The binder covered a largely helical surface on a four helix bundle protein from Lentisphaerota, where nonpolar side chains lay among charged and polar ones.

Target sequence: MARKFEEIPVWQKARELCRRIYSVTKQKPFCYDRGLVDQITRAAVSVLSNIAEGVERGSTAELLQFLFIAKGSAGEVRAQLYVAEDQNYITNKESEELRNAAQEISYQLSNWIKSLQTPDAPVGPRYNKEKSKSDKIYEENHHFWEEKARKDYEERIKEK

Starting nanobody (VHH) sequence: QVQLQESGGGLVQPGGSLRLSCAASGDIDSRFPMGWYRQAPGHQRELVAVKVNERIEIYTESVKGRFTISRDNARKMVYLQMNSLKPEDTAVYYCNARHRYRRSPSDDRYEYWGQGTQVTVSS

Folding the sequences together gives this model.
């Protein structure tokens, strides 16, 4: 069975974040700020789209590129949610929940990026469809990385 | 809407150096990645180096320590300094840029390519 990006937990979280962003941007008065709506929805779509493209590409270096782009887009969503909160388009509670979701995605992406930069990462070019050592390590440690990201996030929330 | 123009390719002896330049024109956001791919005969195009943003550079393993990517956002330029060149580096080198708008998995309109520049390292 080939691995699909739809089965990857961080992609699923990015999809849910995107759904929630579209939900809040349709509410009045948020929906009237066309500039902010355009920016935040594009950033939210960019998170899941870049994860998917990185998975579909055949090399570790390309996967890293797209994961870094996706992480940057998650940060943009988080920053733009502060703007939406400051304009009273969303409540402080809604803003905090959505920002925490974006931050969890960023943590999982960071952990994935770090795992791809281990000493057993691929050396030289990779042609198309062969799995790298990093892909195999990801598959073997998937649950561990997801659980660690969740725990790290929960610890950060407690410190606030 | 975005055009990329490479320059600086050529013939060089093993151990030599070349500097590739890529000029971007059009509406491209400086926060989004620009980089270099290469394609040798009989091989698929591969990522060489990408400047993801001001802080993050990614290199394929075979060029780490030898190649350096840099970017001049004011001039919309990206450079590839290639040192300690090997015959295995012989390829057509392509500049690549991604527009700041992200695509769905089925939409290719946010990626741009130059026409390529030949780098040949004589054995």
């Amino acid at each position: 069975m080939a691995r699909k990006f739809e089965e990857i937990p961080v992609w699923q979280k990015a999809r849910e974040l995107c759904r929630r962003i579209y939900s809040v941007t349709k509410q009045k008065p948020f929906c009237y700020d066309r500039g902010l709506v355009d920016q935040i929805t594009r950033a939210a779509v960019s998170v899941l789209s870049n994860i998917a493209e990185g998975v579909e590409r055949g090399s570790t270096a390309e996967l890293l590129q797209f994961l870094f782009i996706a992480k940057g887009s998650a940060g943009e969503v988080r920053a733009q949610l502060y703007v939406a909160e400051d304009q009273n388009y969303i409540t402080n509670k809604e803003s905090e929940e959505l920002r925490n979701a974006a931050q969890e995605i960023s943590y999982q992406l960071s952990n994935w990026i770090k795992s791809l930069q281990t000493p057993d990462a691929p050396v030289g070019p990779r042609y198309n469809k062969e799995k790298s050592k990093s892909d195999k390590i990801y598959e073997e440690n998937h649950h561990f990385w997801e659980e660690k990201a969740r725990k790290d996030y929960e610890e950060r929330i407690k410190e606030k | 809407q975005v055009q990329l123009q490479e320059s600086g390719g050529g013939l060089v002896q093993p151990g030599g150096s070349l500097r590739l330049s890529c000029a971007a024109s059009g509406d491209i956001d400086s926060r989004f990645p620009m980089g270099w791919y290469r394609q040798a005969p009989g091989h698929q195009r591969e990522l060489v180096a990408v400047k993801v943003n001001e802080r993050i550079e990614i290199y394929t393993e075979s060029v780490k320590g030898r190649f350096t990517i840099s970017r001049d956002n004011a001039r919309k330029m990206v450079y590839l300094q290639m040192n300690s060149l090997k015959p295995e580096d012989t390829a057509v080198y392509y500049c690549n840029a991604r527009h700041r708008y992200r695509r769905s998995p089925s939409d290719d309109r946010y990626e741009y390519w130059g026409q390529g520049t030949q780098v040949t390292v004589s054995s």

All structures and binding outcomes came from computed models of the complex, not from measurement. Residues are numbered sequentially along each chain, not by an antibody scheme.

Initially, binder Pro33, Val50, Ile56 and Ile58 covered the target helix spanning Ala61 to Ile69, while binder Arg31, Arg98 and Glu111 formed salt bridges with target Glu76, Glu53 and Arg57, respectively. Each variant was made from and compared with the reference, the best design up to that point.

## Variant 1

Following Ile56Phe, Arg103Gln and Glu111Asp, predicted binding was greatly reduced. In the reference, binder Ile56 rested on target Phe68, binder Arg103 grazed target Ser49, and binder Glu111 paired with target Arg57. The variant could not be placed reliably, so its contacts offered no explanation, and the starting design was retained.

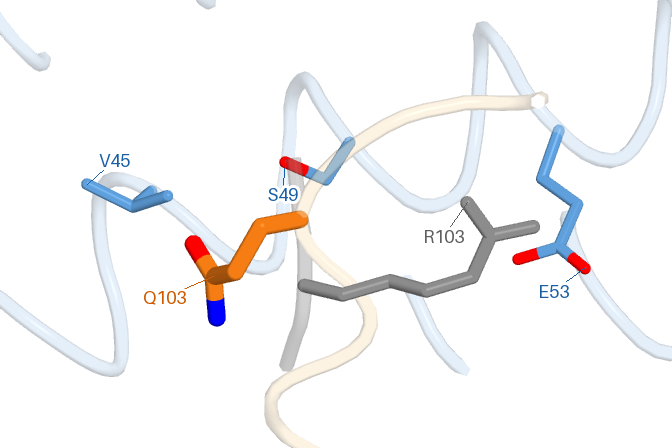
Arg103Gln is overlaid on the earlier pose near target Val45, Ser49 and Glu53, with the old side chain gray, the new one orange and target residues blue. Throughout, dashed lines are the polar contacts of just the one model drawn; the text goes by what most predictions agree on, which may be fewer bonds.

## Variant 2

Val50Gly and Ile56Val were expected to leave the strength of the complex about unchanged, and neither was kept. Removing the side chain at binder position 50 left only marginal contact with target Gln65, while Val56 still reached target Phe68. The binder shifted and its Arg100 gained a salt bridge to target Glu76, possibly offsetting the lost packing.

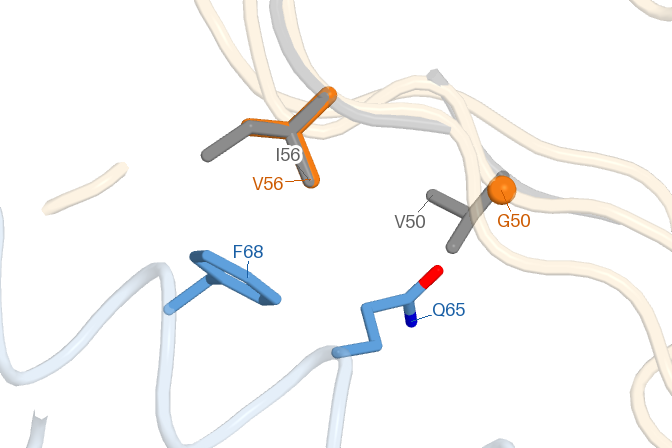
Ile56Val and Val50Gly are shown near target Gln65 and Phe68, with the old binder overlaid on the new pose.

## Variant 3

With Val50Pro and Tyr101Trp, the modelled interaction was severely undermined. The original residues had contacted target Gln65 and Arg42, respectively, but no dependable arrangement emerged for their replacements. Proline can distort a strand and tryptophan needs more room than tyrosine, so either may have contributed. Both were discarded.

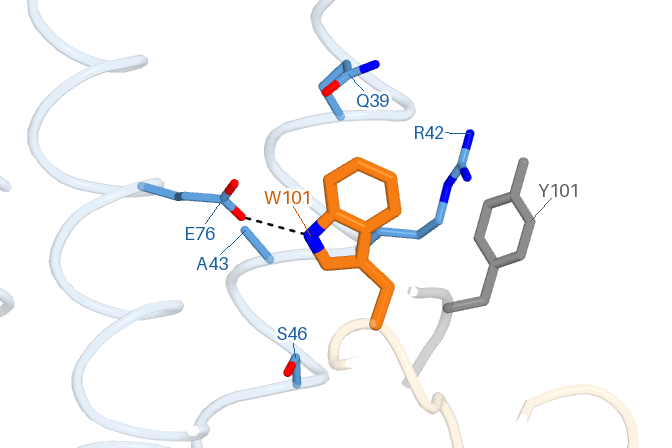
Tyr101Trp is shown near target Arg42, Ser46 and Glu76.

## Variant 4

The binder with Val50Tyr, Val52Trp and Arg98Phe was predicted to fall far short of the reference, which was retained. Both valines had lain near target Gln65, while binder Arg98 had contacted target Glu53 and Phe66. The new binding mode was uncertain; the added aromatic rings may together have crowded the interface.

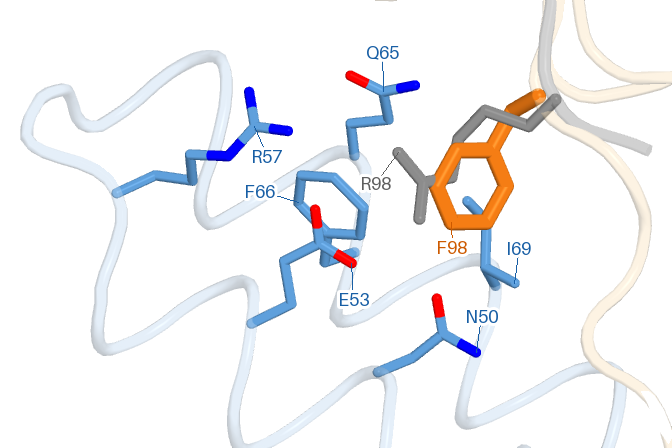
Arg98Phe is overlaid on the earlier pose near target Glu53, Arg57 and Phe66.

## Variant 5

Much weaker binding was computed for Phe32His, Val52Gln and Glu111Ile, and they were dropped. Binder Phe32 had lacked a consistent partner, and Val52 had brushed target Gln65, Phe68 and Ile69. Isoleucine could not preserve the salt bridge from binder Glu111 to target Arg57, a plausible cost, although the model was too uncertain to confirm it.

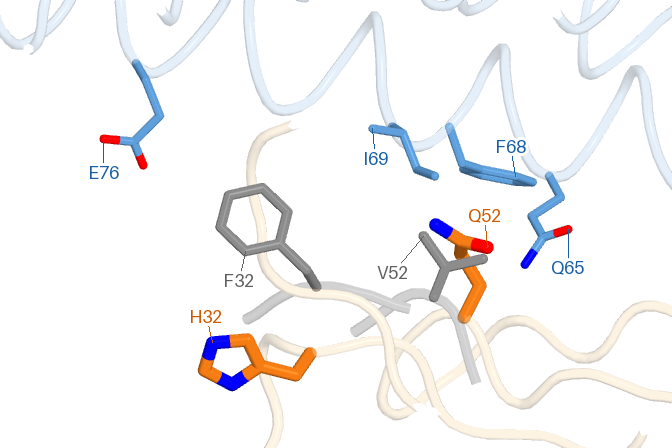
Val52Gln and Phe32His are shown near target Gln65, Phe68, Ile69 and Glu76.

## Variant 6

After Phe32Arg, Ser104Tyr and Glu111Phe, predicted binding was reduced, and the reference stood. Binder Phe32 and Ser104 had made little or no contact, whereas replacing Glu111 again removed the charge facing target Arg57. Without a trustworthy placement, the cause remained unresolved.

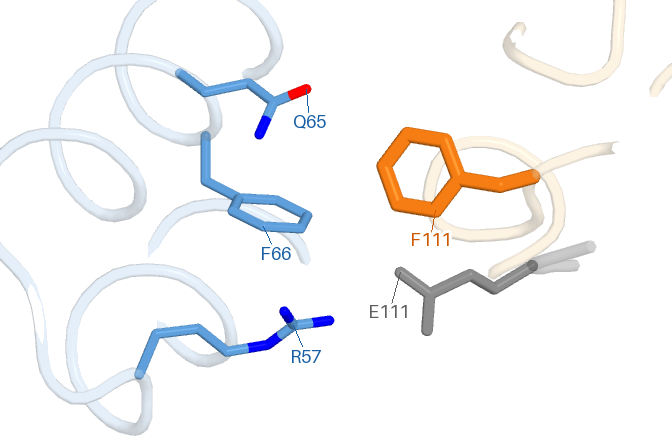
Glu111Phe is shown near target Arg57, Gln65 and Phe66.

## Variant 7

Pro33Val and Arg98Leu were expected to strengthen the complex, and this variant became the reference. Binder Val33 preserved the contact with target Ile69. Binder Leu98 stayed against target Phe66, giving up the salt bridge to target Glu53 but removing a positive charge beside target Arg57. The binder repositioned, and its Arg100 gained backbone hydrogen bonds to target Ser46 and Asn50. Relief of repulsion may have helped, although neither mutation was tested alone.

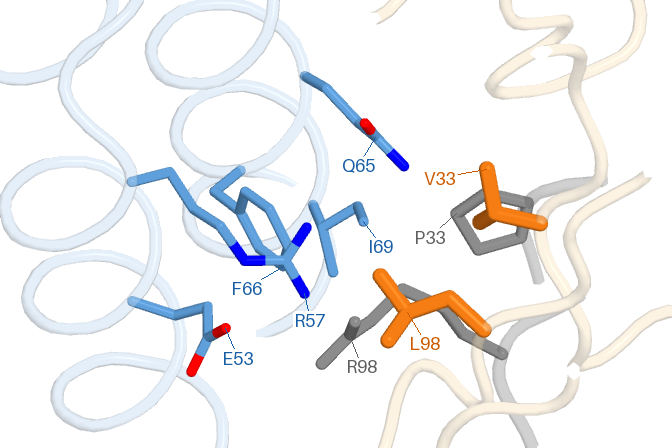
Arg98Leu and Pro33Val are shown near target Glu53, Arg57, Phe66 and Ile69.

## Variant 8

Owing to Ile56Thr and Leu98Arg, the modelled interaction was undermined, and neither was adopted. Binder Thr56 still met target Phe68. The restored Arg98 lay on target Phe66 and close to target Arg57, without recovering its salt bridge. As the binder moved, its Tyr37 lost a hydrogen bond to target Glu62 and its Arg103 approached target Arg42. This was consistent with a penalty for neighbouring positive charges.

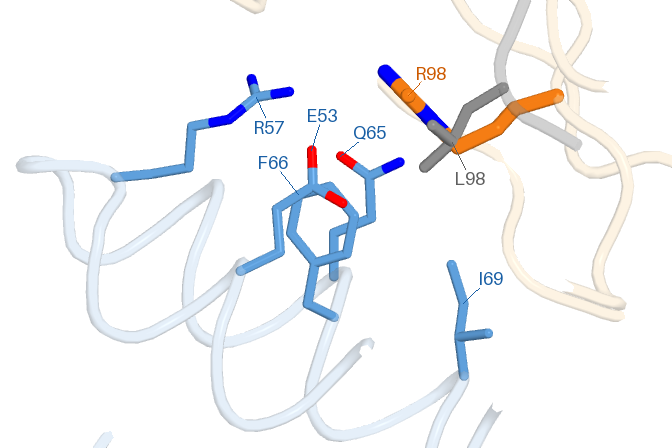
Leu98Arg is shown near target Glu53, Arg57 and Phe66.

## Variant 9

The binder with Arg31Ser, Glu57Ile and Glu111Asp roughly matched the reference in predicted binding and did not replace it. Binder Arg31, by now near the like charge of target Arg42, gave way to a serine without a regular partner. Binder position 57 made no lasting contact before or after. Despite a shift in placement, Asp111 kept the salt bridge to target Arg57, suggesting that either acid could serve.

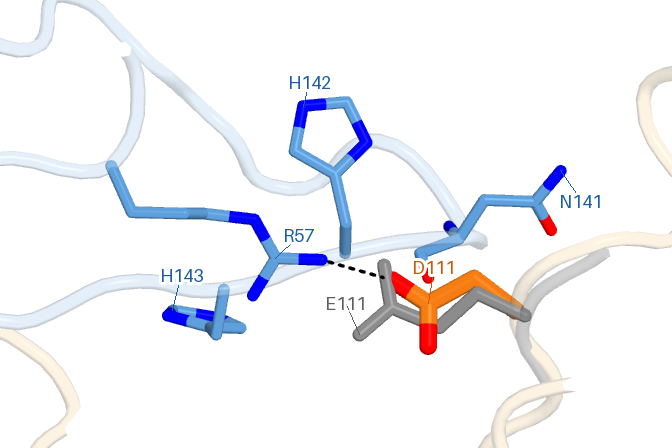
Glu111Asp is shown near target Arg57, with the old binder overlaid on the new pose.

## Variant 10

Tighter binding was computed for Arg31Ser, Ile58Val and Tyr110Phe, and all were carried forward. Ser31 again removed a like charge near target Arg42. In a shifted complex, binder Val58 retained contact with target Ala61, Leu64 and Phe68 but not Gln65, and binder position 110 lost a faint contact with target Glu53. These changes did not clearly explain the gain, since Arg31Ser had also appeared in the neutral variant 9.

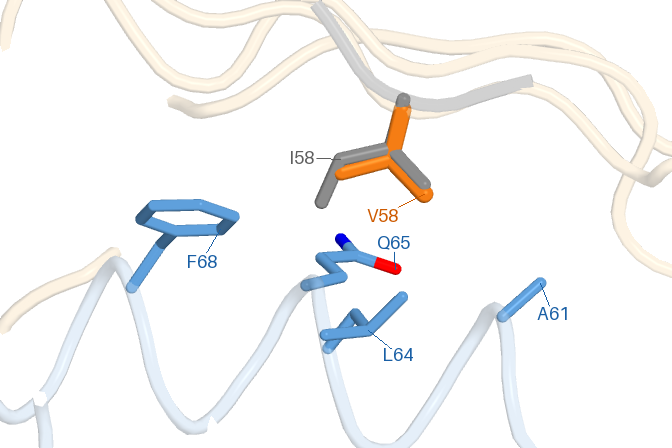
Ile58Val is shown near target Ala61, Leu64, Gln65 and Phe68, with the old binder overlaid on the new pose.

## Variant 11

Following Val50Gly, Arg102Tyr and Phe110Lys, predicted binding was enhanced, establishing a new reference. Binder Tyr102 remained against target Ser49 and replaced a salt bridge to target Glu53 with a hydrogen bond, while Lys110 found no stable partner. Gly50 scarcely reached target Gln65, but binder Val33, Leu47 and Val58 now settled against that residue. Glycine may have made room for them, although it had brought no net gain in variant 2.

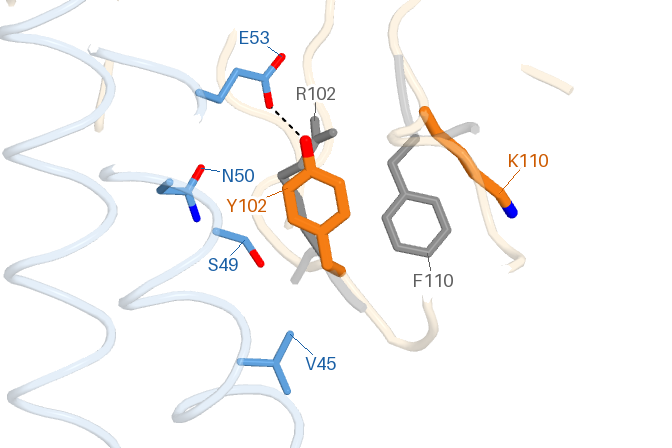
Arg102Tyr and Phe110Lys are shown with target Val45, Ser49, Asn50 and Glu53.

## Variant 12

Val52Ser and Tyr102Ile were expected to weaken the complex and were set aside. Binder Ser52 lost the contacts that valine had made with target Gln65 and Phe68. Binder Ile102, lacking a hydroxyl, lost the hydrogen bond to target Glu53 and only skimmed target Ser49. Either loss could have accounted for the decline.

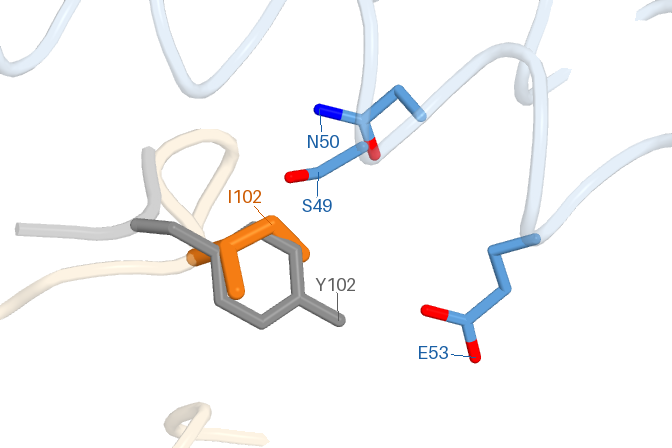
Tyr102Ile is shown near target Ser49, Asn50 and Glu53, with the old binder overlaid on the new pose.

## Variant 13

With Tyr59Phe, Arg100Tyr and Arg109Leu, the modelled interaction was strongly undermined, leaving the reference in place. Binder position 59 stayed in light contact with target Ala61. In the displaced binder, Tyr100 leaned on target Ile69, and the backbone hydrogen bonds to target Ser46 and Asn50 disappeared. Binder Leu109 touched target Glu53 and Phe66 but lost arginine's hydrogen bond to target Asn50 and salt bridge to Glu53. The added nonpolar contact apparently could not replace these polar links.

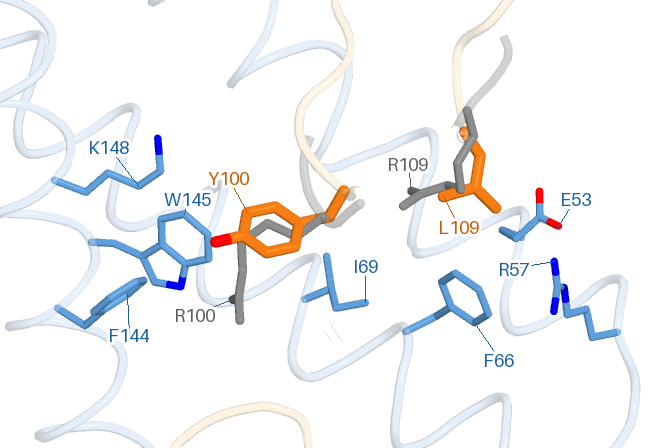
Arg100Tyr and Arg109Leu are shown near target Glu53, Phe66 and Ile69, with the old binder overlaid on the new pose.

## Variant 14

The binder with Gly50Thr, Ile56Met and Tyr101Ser was predicted to underperform the reference and was not kept. Thr50 gained a hydrogen bond to target Gln65, but binder Val33 and Val58 lost their hold on that residue. Met56 still met target Phe68. Ser101 retained contact with target Arg42 but lost tyrosine's packing and hydrogen bond with target Glu76. The losses presumably outweighed the gains.

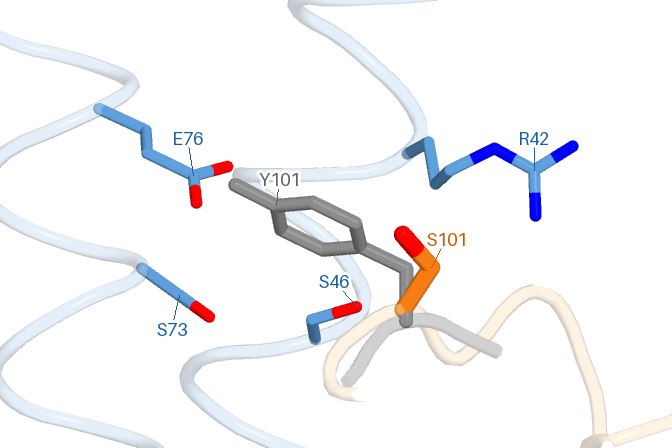
Tyr101Ser is shown near target Arg42, Ser46, Ser73 and Glu76.

## Variant 15

For Ile56Leu, Leu98Glu and Arg103Thr, computed binding was far weaker, and the reference remained. Binder Ile56 and Leu98 had rested on target Phe68 and Phe66, respectively, while Arg103 had no persistent contact. Burying a carboxylate against target Phe66 may have been costly, but the variant's position was too uncertain to tell.

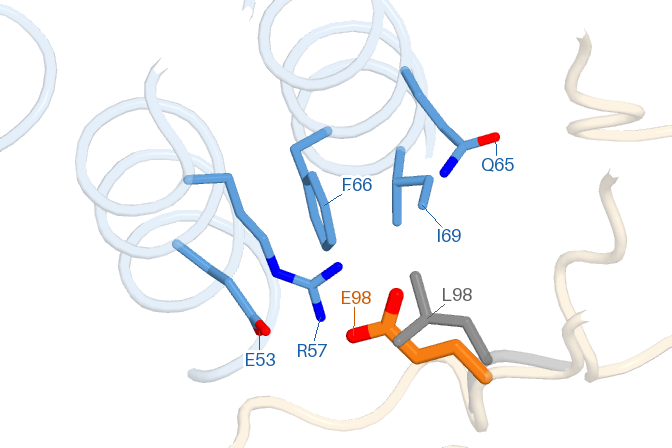
Leu98Glu is overlaid on the earlier pose near target Glu53, Arg57 and Phe66.

## Variant 16

Following Gly50Gln, Leu98Gly and Arg100Ser, predicted binding was sharply reduced, and the mutations were rejected. No reliable complex emerged. Glycine removed the side chain that had covered target Phe66, glutamine added bulk beside target Gln65, and serine may have altered the loop whose backbone had bonded to target Ser46 and Asn50. Their effects could not be separated.

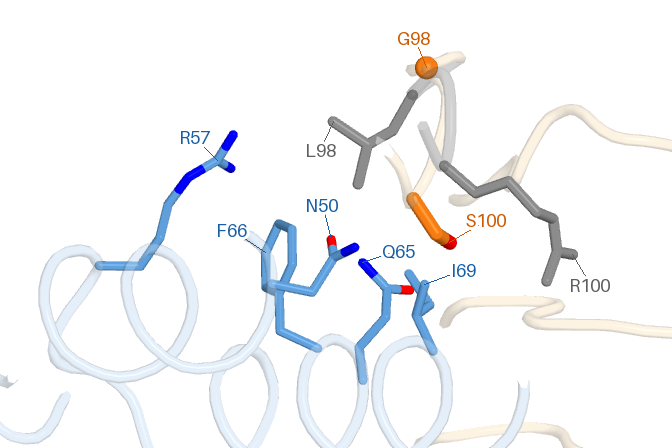
Arg100Ser and Leu98Gly are overlaid on the earlier pose near target Asn50, Phe66 and Ile69.

## Final design and target preferences

Variant 11 was the best design overall, with a confidently modelled interface and far better predicted binding than the start. Its net mutations were Arg31Ser, Pro33Val, Val50Gly, Ile58Val, Arg98Leu, Arg102Tyr and Tyr110Lys.

Final sequence: QVQLQESGGGLVQPGGSLRLSCAASGDIDSSFVMGWYRQAPGHQRELVAGKVNERIEVYTESVKGRFTISRDNARKMVYLQMNSLKPEDTAVYYCNALHRYYRSPSDDRKEYWGQGTQVTVSS

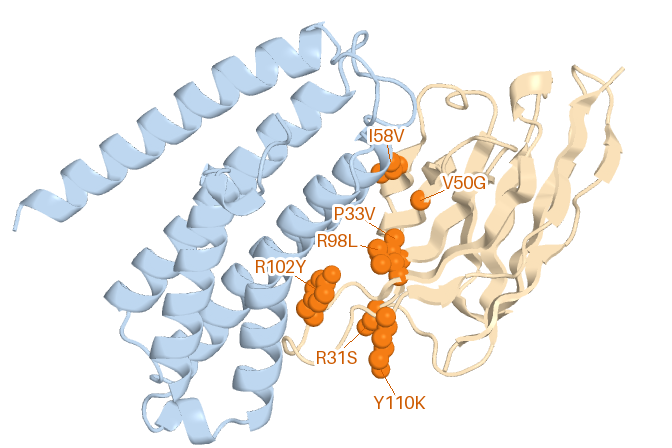
The final complex is shown with the target pale blue, the binder pale orange and side chains that differ from the start as orange spheres.

The predictions favored aliphatic side chains over the target helix from Ala61 to Ile69, supplied by binder Val33, Leu47, Val52, Ile56, Val58 and Leu98, with glycine at binder position 50 apparently leaving room around target Gln65.

Around this patch, they favored polar partners. Binder Tyr37 formed hydrogen bonds with target Arg57 and Glu62, binder Tyr101 with target Glu76, and binder Tyr102 with target Glu53. Binder Arg100 made backbone hydrogen bonds to target Ser46 and Asn50, while binder Arg109 and an acid at 111 complemented target Glu53 and Arg57.

Disfavored designs included those with a charge or glycine at binder position 98, proline or larger polar residues at 50, polar or bulky residues at 52, nonpolar residues at 109 or 111, or replacements for Arg100, Tyr101 or Tyr102. Because mutations always came in combination, these preferences remained inferences about individual positions.